Mutating a nanobody against a DUF1476 protein

The target is a DUF1476 domain-containing protein from Planctomycetota: MSESGFERREEGFEAKFQAEGDQKFRLEMRRDKLFAQWVSGQLELSGEDAEDYAKTVIRADLQEPGDQDVIAKVQADLAAKGIEISAAELQEELDLCAEDAAAENG

The starting nanobody, numbered sequentially along its chain: QVKLQESGGGLVQPGGSLRLSCASSVPITTIDIMGWYRQAPGKQRELVAGINVVGKTNYADSVKGRFTISRDDAKNTVFLQMNSLTTEDTAVYYCNAFLVGRRGTVDYWGQGTQVTVSS

Here is the predicted structure of the unmutated complex.
Amino acid sequence: MSESGFERREEGFEAKFQAEGDQKFRLEMRRDKLFAQWVSGQLELSGEDAEDYAKTVIRADLQEPGDQDVIAKVQADLAAKGIEISAAELQEELDLCAEDAAAENG
Amino acid sequence: QVKLQESGGGLVQPGGSLRLSCASSVPITTIDIMGWYRQAPGKQRELVAGINVVGKTNYADSVKGRFTISRDDAKNTVFLQMNSLTTEDTAVYYCNAFLVGRRGTVDYWGQGTQVTVSS
């Protein structure tokens, strides 16, 4: 039994705007975690090591606006393992992760 | 499963302060975002504040500068310091844990704690 079946859409522009801000914060976390999981796979990390790595990626995203710091960090980590992936290719993967984070089917 | 237990709600005069706590049954270092939401009678539930696993925060505009979210990983607890309270802050406050899995997301909610701001 749920009242959601009869709830109207929230009415005001302000309510929608606040919900979008919360959604943005959640989507950024989902995007970063998906990207970090993909990179962990390339680095052959699993378990706790992959979780620890993901935090380093999320932390890199805090430093400056835009994706450049995250991409540079990840590129360097991959290069240290002998894996050459260009910044453009990494940006493309990050963009796909953002699309996946926004999609309900993932 | 993640179980969340809020505490610290109560009755306070306008201008006063309260500190809410949310204890987690699992290490909060394993939770992607811990958050506080509130719901006043007749209104939709709204974000108050969130804090992610690396300490980045997000606040509703209505509480910026008055409320502070913080985390104590050793105690598996998230706090909401609420200062300069007004009657508009009266609501049930809910703790939320947000986790990103392989196939989607999941939310866990506490049962809520009442905050009443009244002269």

All structures and effects on binding are computed predictions, not measurements.

1. The first mutation, F98G, removes a CDR3 ring that lies against target R26. In this binder, it is predicted to reduce binding. Glycine makes no lasting contact, and packing elsewhere on target F25 and M29 is partly lost. The ring probably supplies a useful surface for the long arginine side chain.

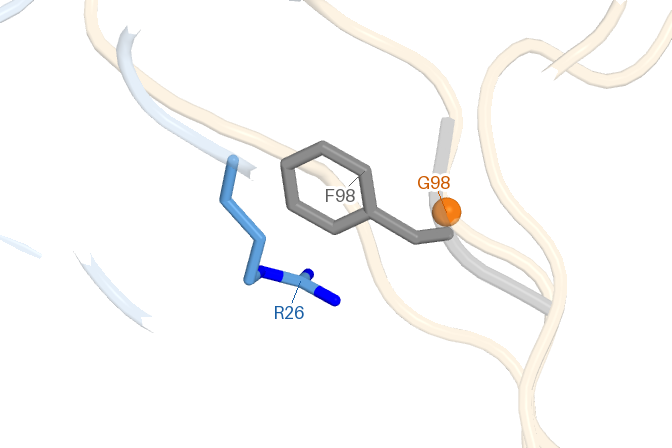
F98G beside target R26, with the old side chain gray, the new one orange and target residues blue. The close-ups each come from a single predicted structure, whose polar contacts are dashed; the description keeps to bonds found in a majority of the models.

2. N52D+R103Y changes a CDR2 residue resting on target F25 and M29 and a CDR3 residue that grazes target R30. The pair is a predicted improvement and becomes the current lead. D52 keeps its packing, while Y103 makes no stable contact. Binder K56 trades its contacts with target F25, E28 and L62 for hydrogen bonds to the backbone of target I58 and D61. Neither mutation can be credited alone.

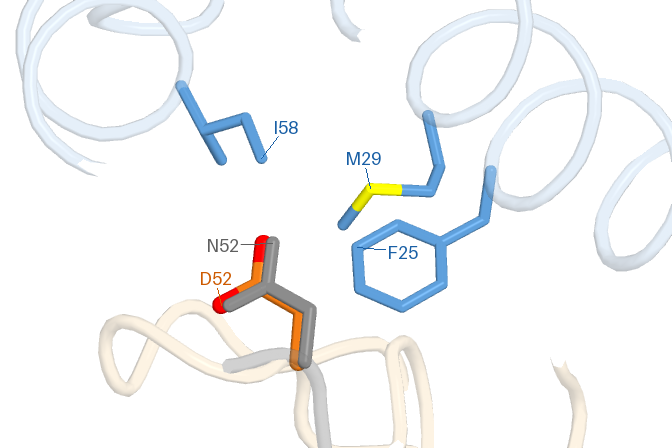
N52D with target F25, M29 and I58.

3. V100A trims a CDR3 side chain that packs against target R30 and K33. If it is introduced, binding is expected to improve, so this mutant becomes the current lead. Alanine keeps the R30 packing and a backbone hydrogen bond to K33, and binder G101 and R102 gain backbone hydrogen bonds to R30. A smaller side chain probably lets the loop settle closer to the helix.

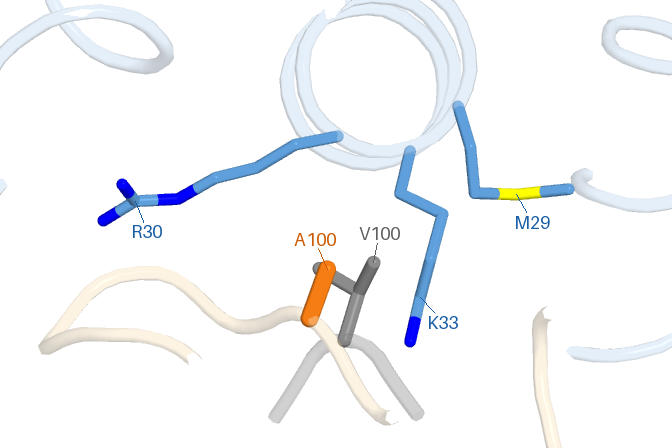
V100A with target M29, R30 and K33.

4. A100M+G101L enlarges the two binder residues whose backbones bond to target K33 and R30. The modelled interface is far worse than that of the current lead. Methionine touches target R30, K33 and L34, but leucine finds no partner and both hydrogen bonds disappear. Bulk at either position may push the loop away.

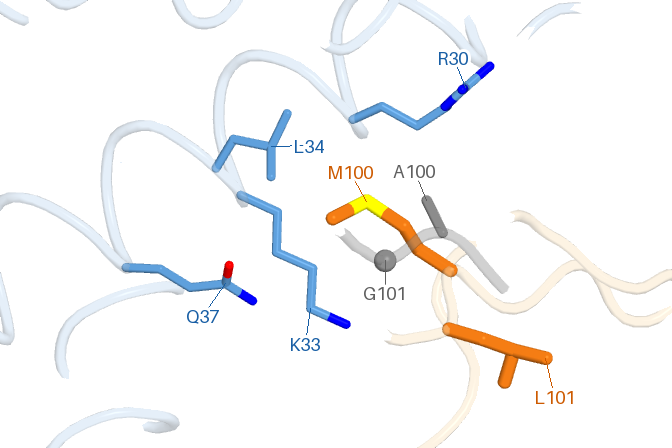
A100M+G101L with target R30, K33, L34 and Q37.

5. N96R replaces a CDR3 asparagine that hydrogen-bonds to target R26. The mutation sharply reduces predicted binding. The new arginine forms a salt bridge with target D22 but places its positive charge beside R26, which also loses its hydrogen bond to binder Y37. Repulsion and crowding probably outweigh the new bridge.

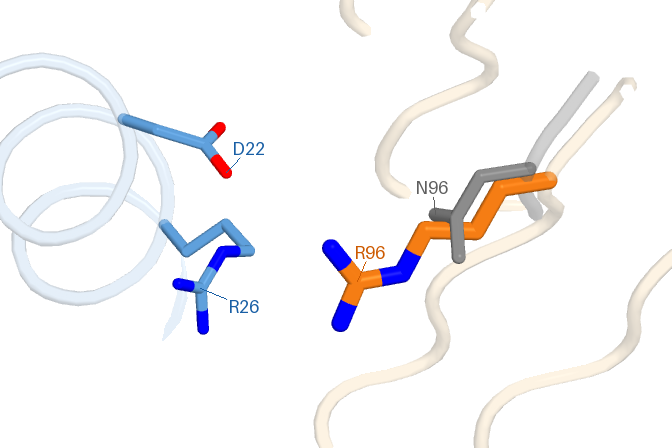
N96R with target D22 and R26.

6. I33L+F98Y alters the CDR1 residue lying across target F25, R26 and M29, along with the ring on R26. The pair is a predicted setback for binding. L33 keeps all three partners and Y98 also reaches M29, but binder D52 loses target F25. A subtle change of shape may disturb this shared patch.

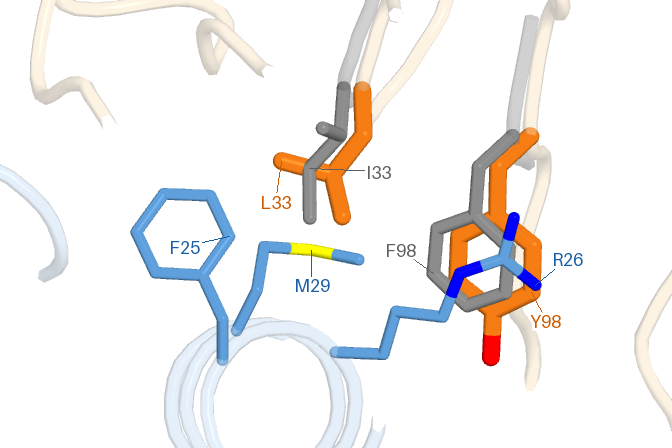
I33L+F98Y with target F25, R26 and M29.

7. F98Y alone adds a hydroxyl to the ring against target R26. With this mutation, binding is expected to stay about the same, and it is not retained. Tyrosine packs on R26 as phenylalanine does, so either ring seems to serve. The previous setback therefore points to I33L, alone or in combination with F98Y.

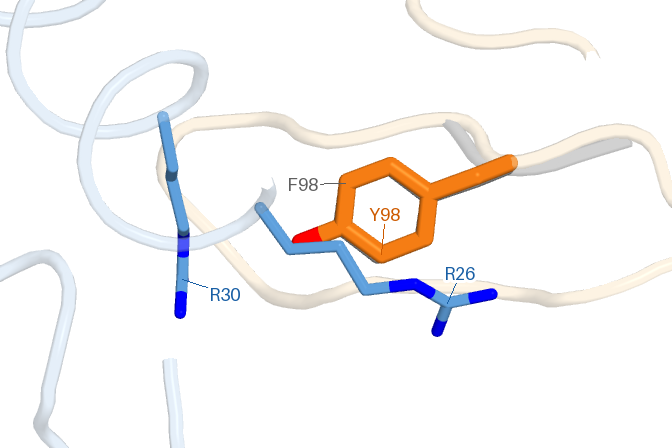
F98Y with target R26 and R30.

8. D107Q neutralizes the CDR3 residue that forms a salt bridge with target R26. The predicted interface is much poorer than the current lead's. Glutamine still hydrogen-bonds to R26, but binder K56 loses its hold on target I58, D61 and Q63. A neutral hydrogen bond appears to be a poor substitute for the charge pair.

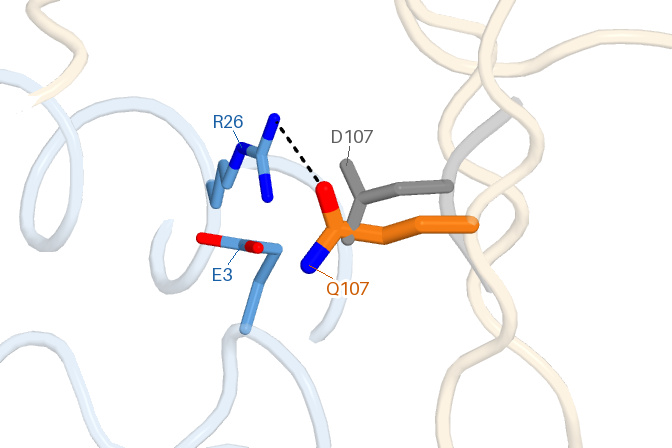
D107Q with target E3 and R26.

9. G101D adds an acidic side chain where the binder backbone bonds to target R30. It does not appreciably alter predicted binding, and the current lead stands. The backbone bond survives and aspartate gains no partner, suggesting that its side chain contributes little.

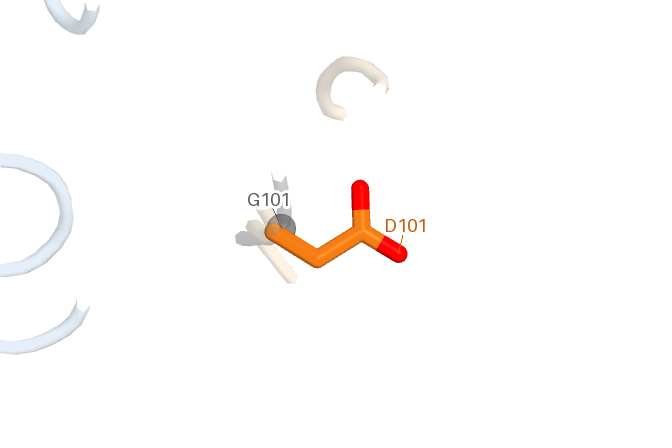
G101D, with no target residue close enough to be drawn.

10. A100E+R102N changes the alanine beside target R30 and K33, and an arginine that packs on target L34 and bonds to R30 through its backbone. The pair is a computed setback. E100 forms salt bridges with R30 and K33, but N102 makes no lasting contact, and the backbone hydrogen bonds from binder positions 100 to 102 vanish. Complementary charge apparently cannot repay the loss of close fit, though either mutation could be responsible.

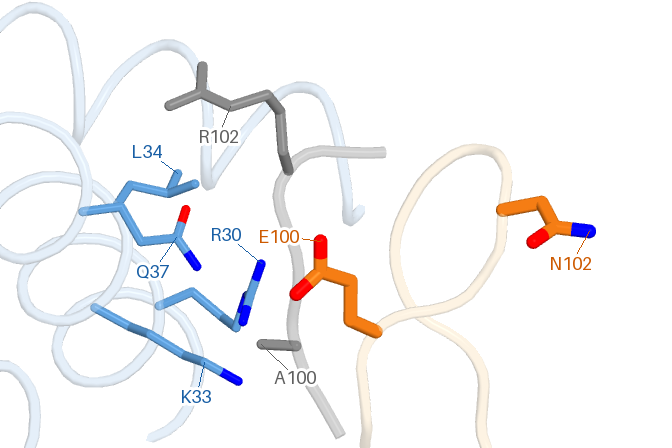
A100E+R102N with target R30, K33, L34 and Q37.

11. A100I puts a branched side chain in place of the alanine on target R30. If it is introduced, binding is predicted to weaken greatly. Isoleucine touches target M29, R30 and K33 and keeps the backbone bond to K33, yet binder D52 loses M29 and binder K56 loses its hydrogen bonds. Extra bulk here probably unseats CDR2.

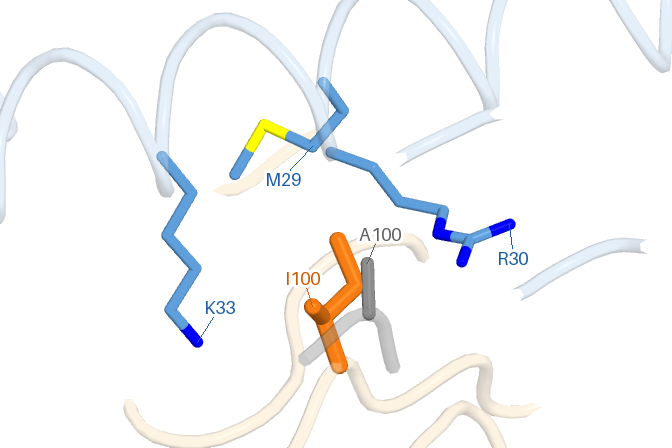
A100I with target M29, R30 and K33.

12. G101T+Y103W changes the glycine bonded to target R30 and a tyrosine that only brushes target R30 and N105. The interface is likely worse than that of the current lead. T101 retains the backbone bond, and W103 just grazes target E104. These contacts do not explain the decline.

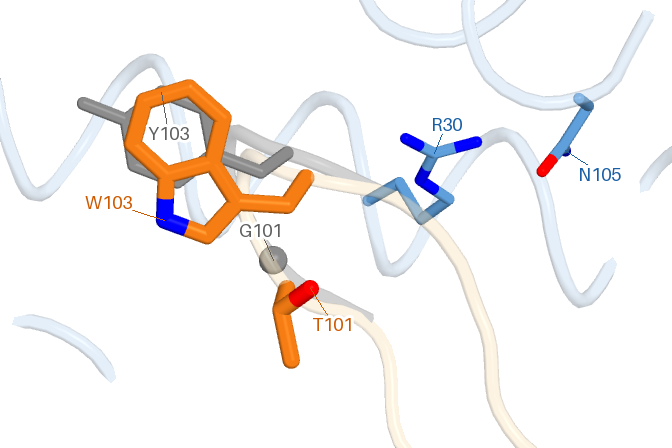
G101T+Y103W with target R30 and N105.

13. V54I+T105I alters a CDR2 valine against target K55, I58 and R59, and a CDR3 threonine against target R30. Together they greatly reduce predicted binding. Binder I105 still meets R30, but I54 exchanges target K55 for L62, and binder K56 abandons its bonds to the target backbone for target F25 and E28. The larger I54 may displace CDR2, although T105I could also contribute.

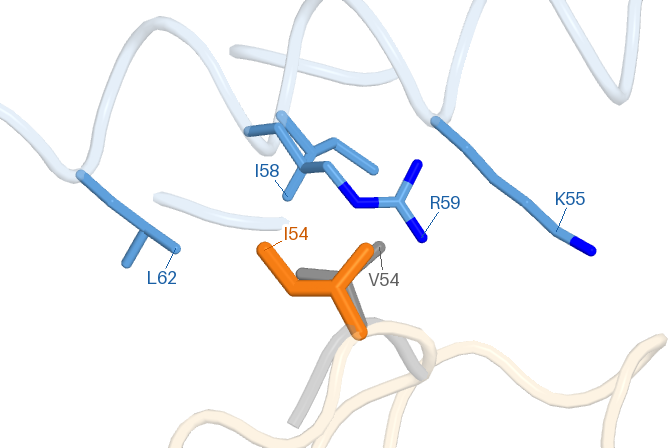
V54I with target K55, I58, R59 and L62.

14. N58L replaces a polar CDR2 residue that rests on target F25. The change is predicted to be neutral and is not carried forward. Leucine also packs against the ring, so this contact seems to depend more on size than on polarity.

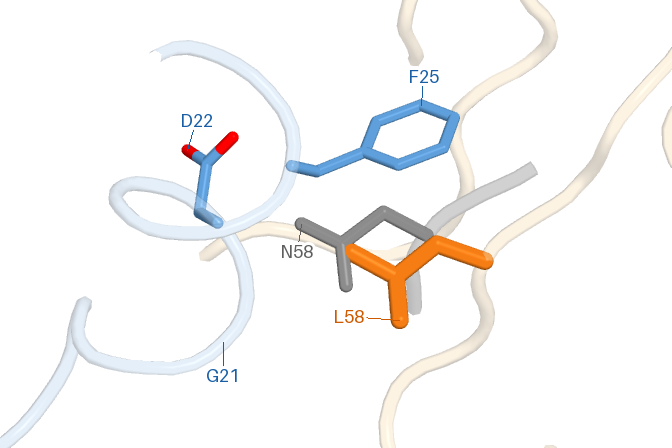
N58L with target G21, D22 and F25.

15. D52P+A100L changes the binder residues lying on target F25 and M29 and on target R30, respectively. With both introduced, binding is expected to weaken drastically. The mutant cannot be placed reliably on the target, so its contacts are unknown. Leucine may crowd the site as isoleucine seems to, and proline may distort CDR2.

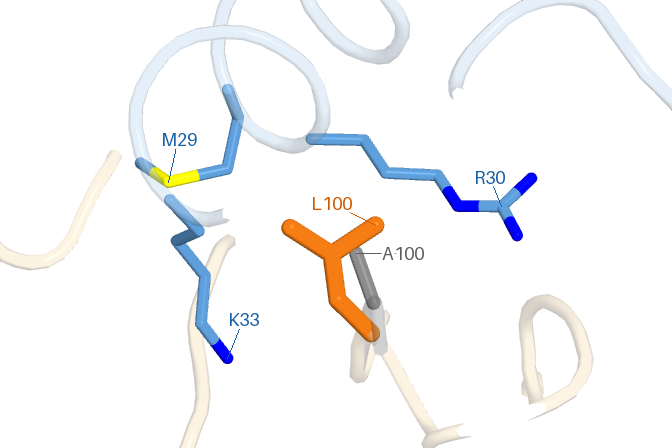
A100L with target M29, R30 and K33, the mutant overlaid on the current lead's pose.

16. R102K+G104Y changes the arginine contacting target R30 and L34 and a CDR3 glycine at the fringe of R30. The modelled interface is about equal to that of the current lead, which stays. K102 keeps the backbone bond to R30 and packs on target D100 instead of L34, while Y104 only skims the target. This edge of the loop appears tolerant.

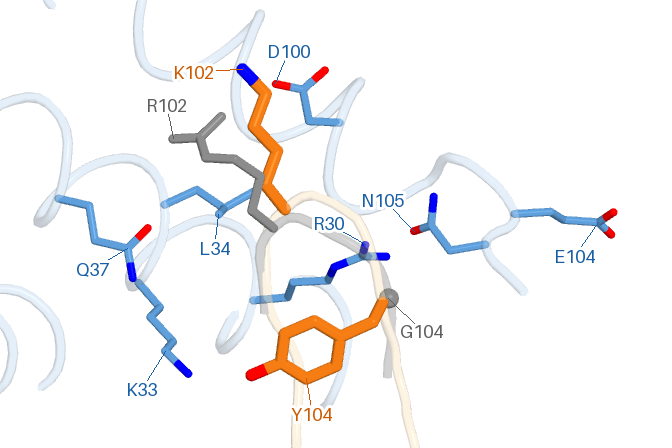
R102K+G104Y with target R30, L34, D100 and N105 among the surrounding residues.

17. D52F+D107N replaces two binder aspartates, one against target F25 and M29, the other paired with target R26. The mutations severely reduce predicted binding, and no dependable binding geometry emerges. Losing the charge at 107 could suffice, given the result for D107Q, but a ring at 52 may also be too large.

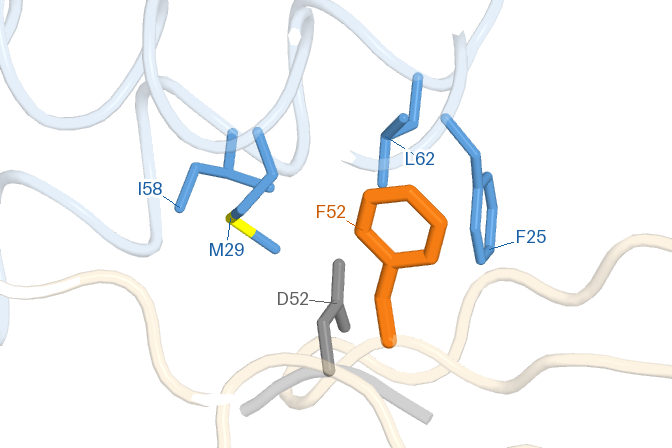
D52F with target F25, M29, I58 and L62.

18. N58G removes the binder side chain resting on target F25. It is a large predicted setback. Glycine hardly reaches the ring, the nanobody shifts, and binder D52, K56 and G101 each lose a contact. Since leucine is tolerated here, a side chain against F25 probably helps hold the nanobody in position.

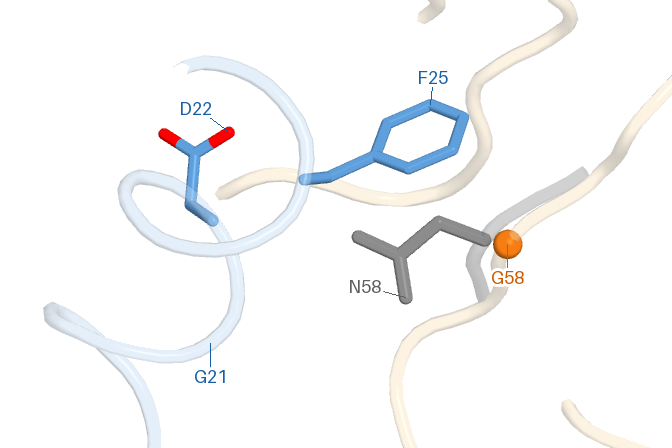
N58G with target G21, D22 and F25.

The best design carries N52D+V100A+R103Y and has a confidently modelled interface, predicted to be far better than the starting one: QVKLQESGGGLVQPGGSLRLSCASSVPITTIDIMGWYRQAPGKQRELVAGIDVVGKTNYADSVKGRFTISRDDAKNTVFLQMNSLTTEDTAVYYCNAFLAGRYGTVDYWGQGTQVTVSS

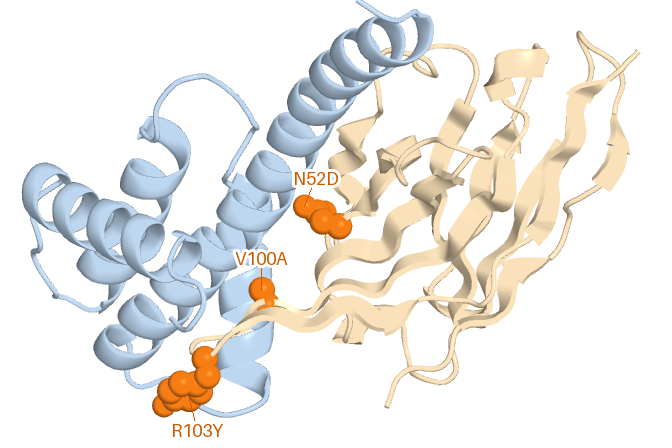
The final complex, with the target pale blue, the binder pale orange and side chains that differ from the start as orange spheres.

The predictions favor a binder fitted closely to the target helix running from D22 to L34. Target R26 is best met by an acid at binder position 107, neutral hydrogen-bonding partners at 37 and 96, and an aromatic ring at 98. Target F25 and M29 are covered by binder I33 and D52, with a medium-sized side chain, asparagine or leucine, at 58. Near target R30 and K33, alanine is preferred at binder position 100, apparently letting the CDR3 backbone make the hydrogen bonds, while binder D32 pairs with K33. Binder V54 and K56 hold the target's second patch, from K55 to Q63.

The predictions disfavor a positive charge beside target R26, a neutral residue at binder position 107, glycine at 58 or 98, and bulk at 100. Extra contacts or salt bridges are not favored when they come at the cost of the existing fit.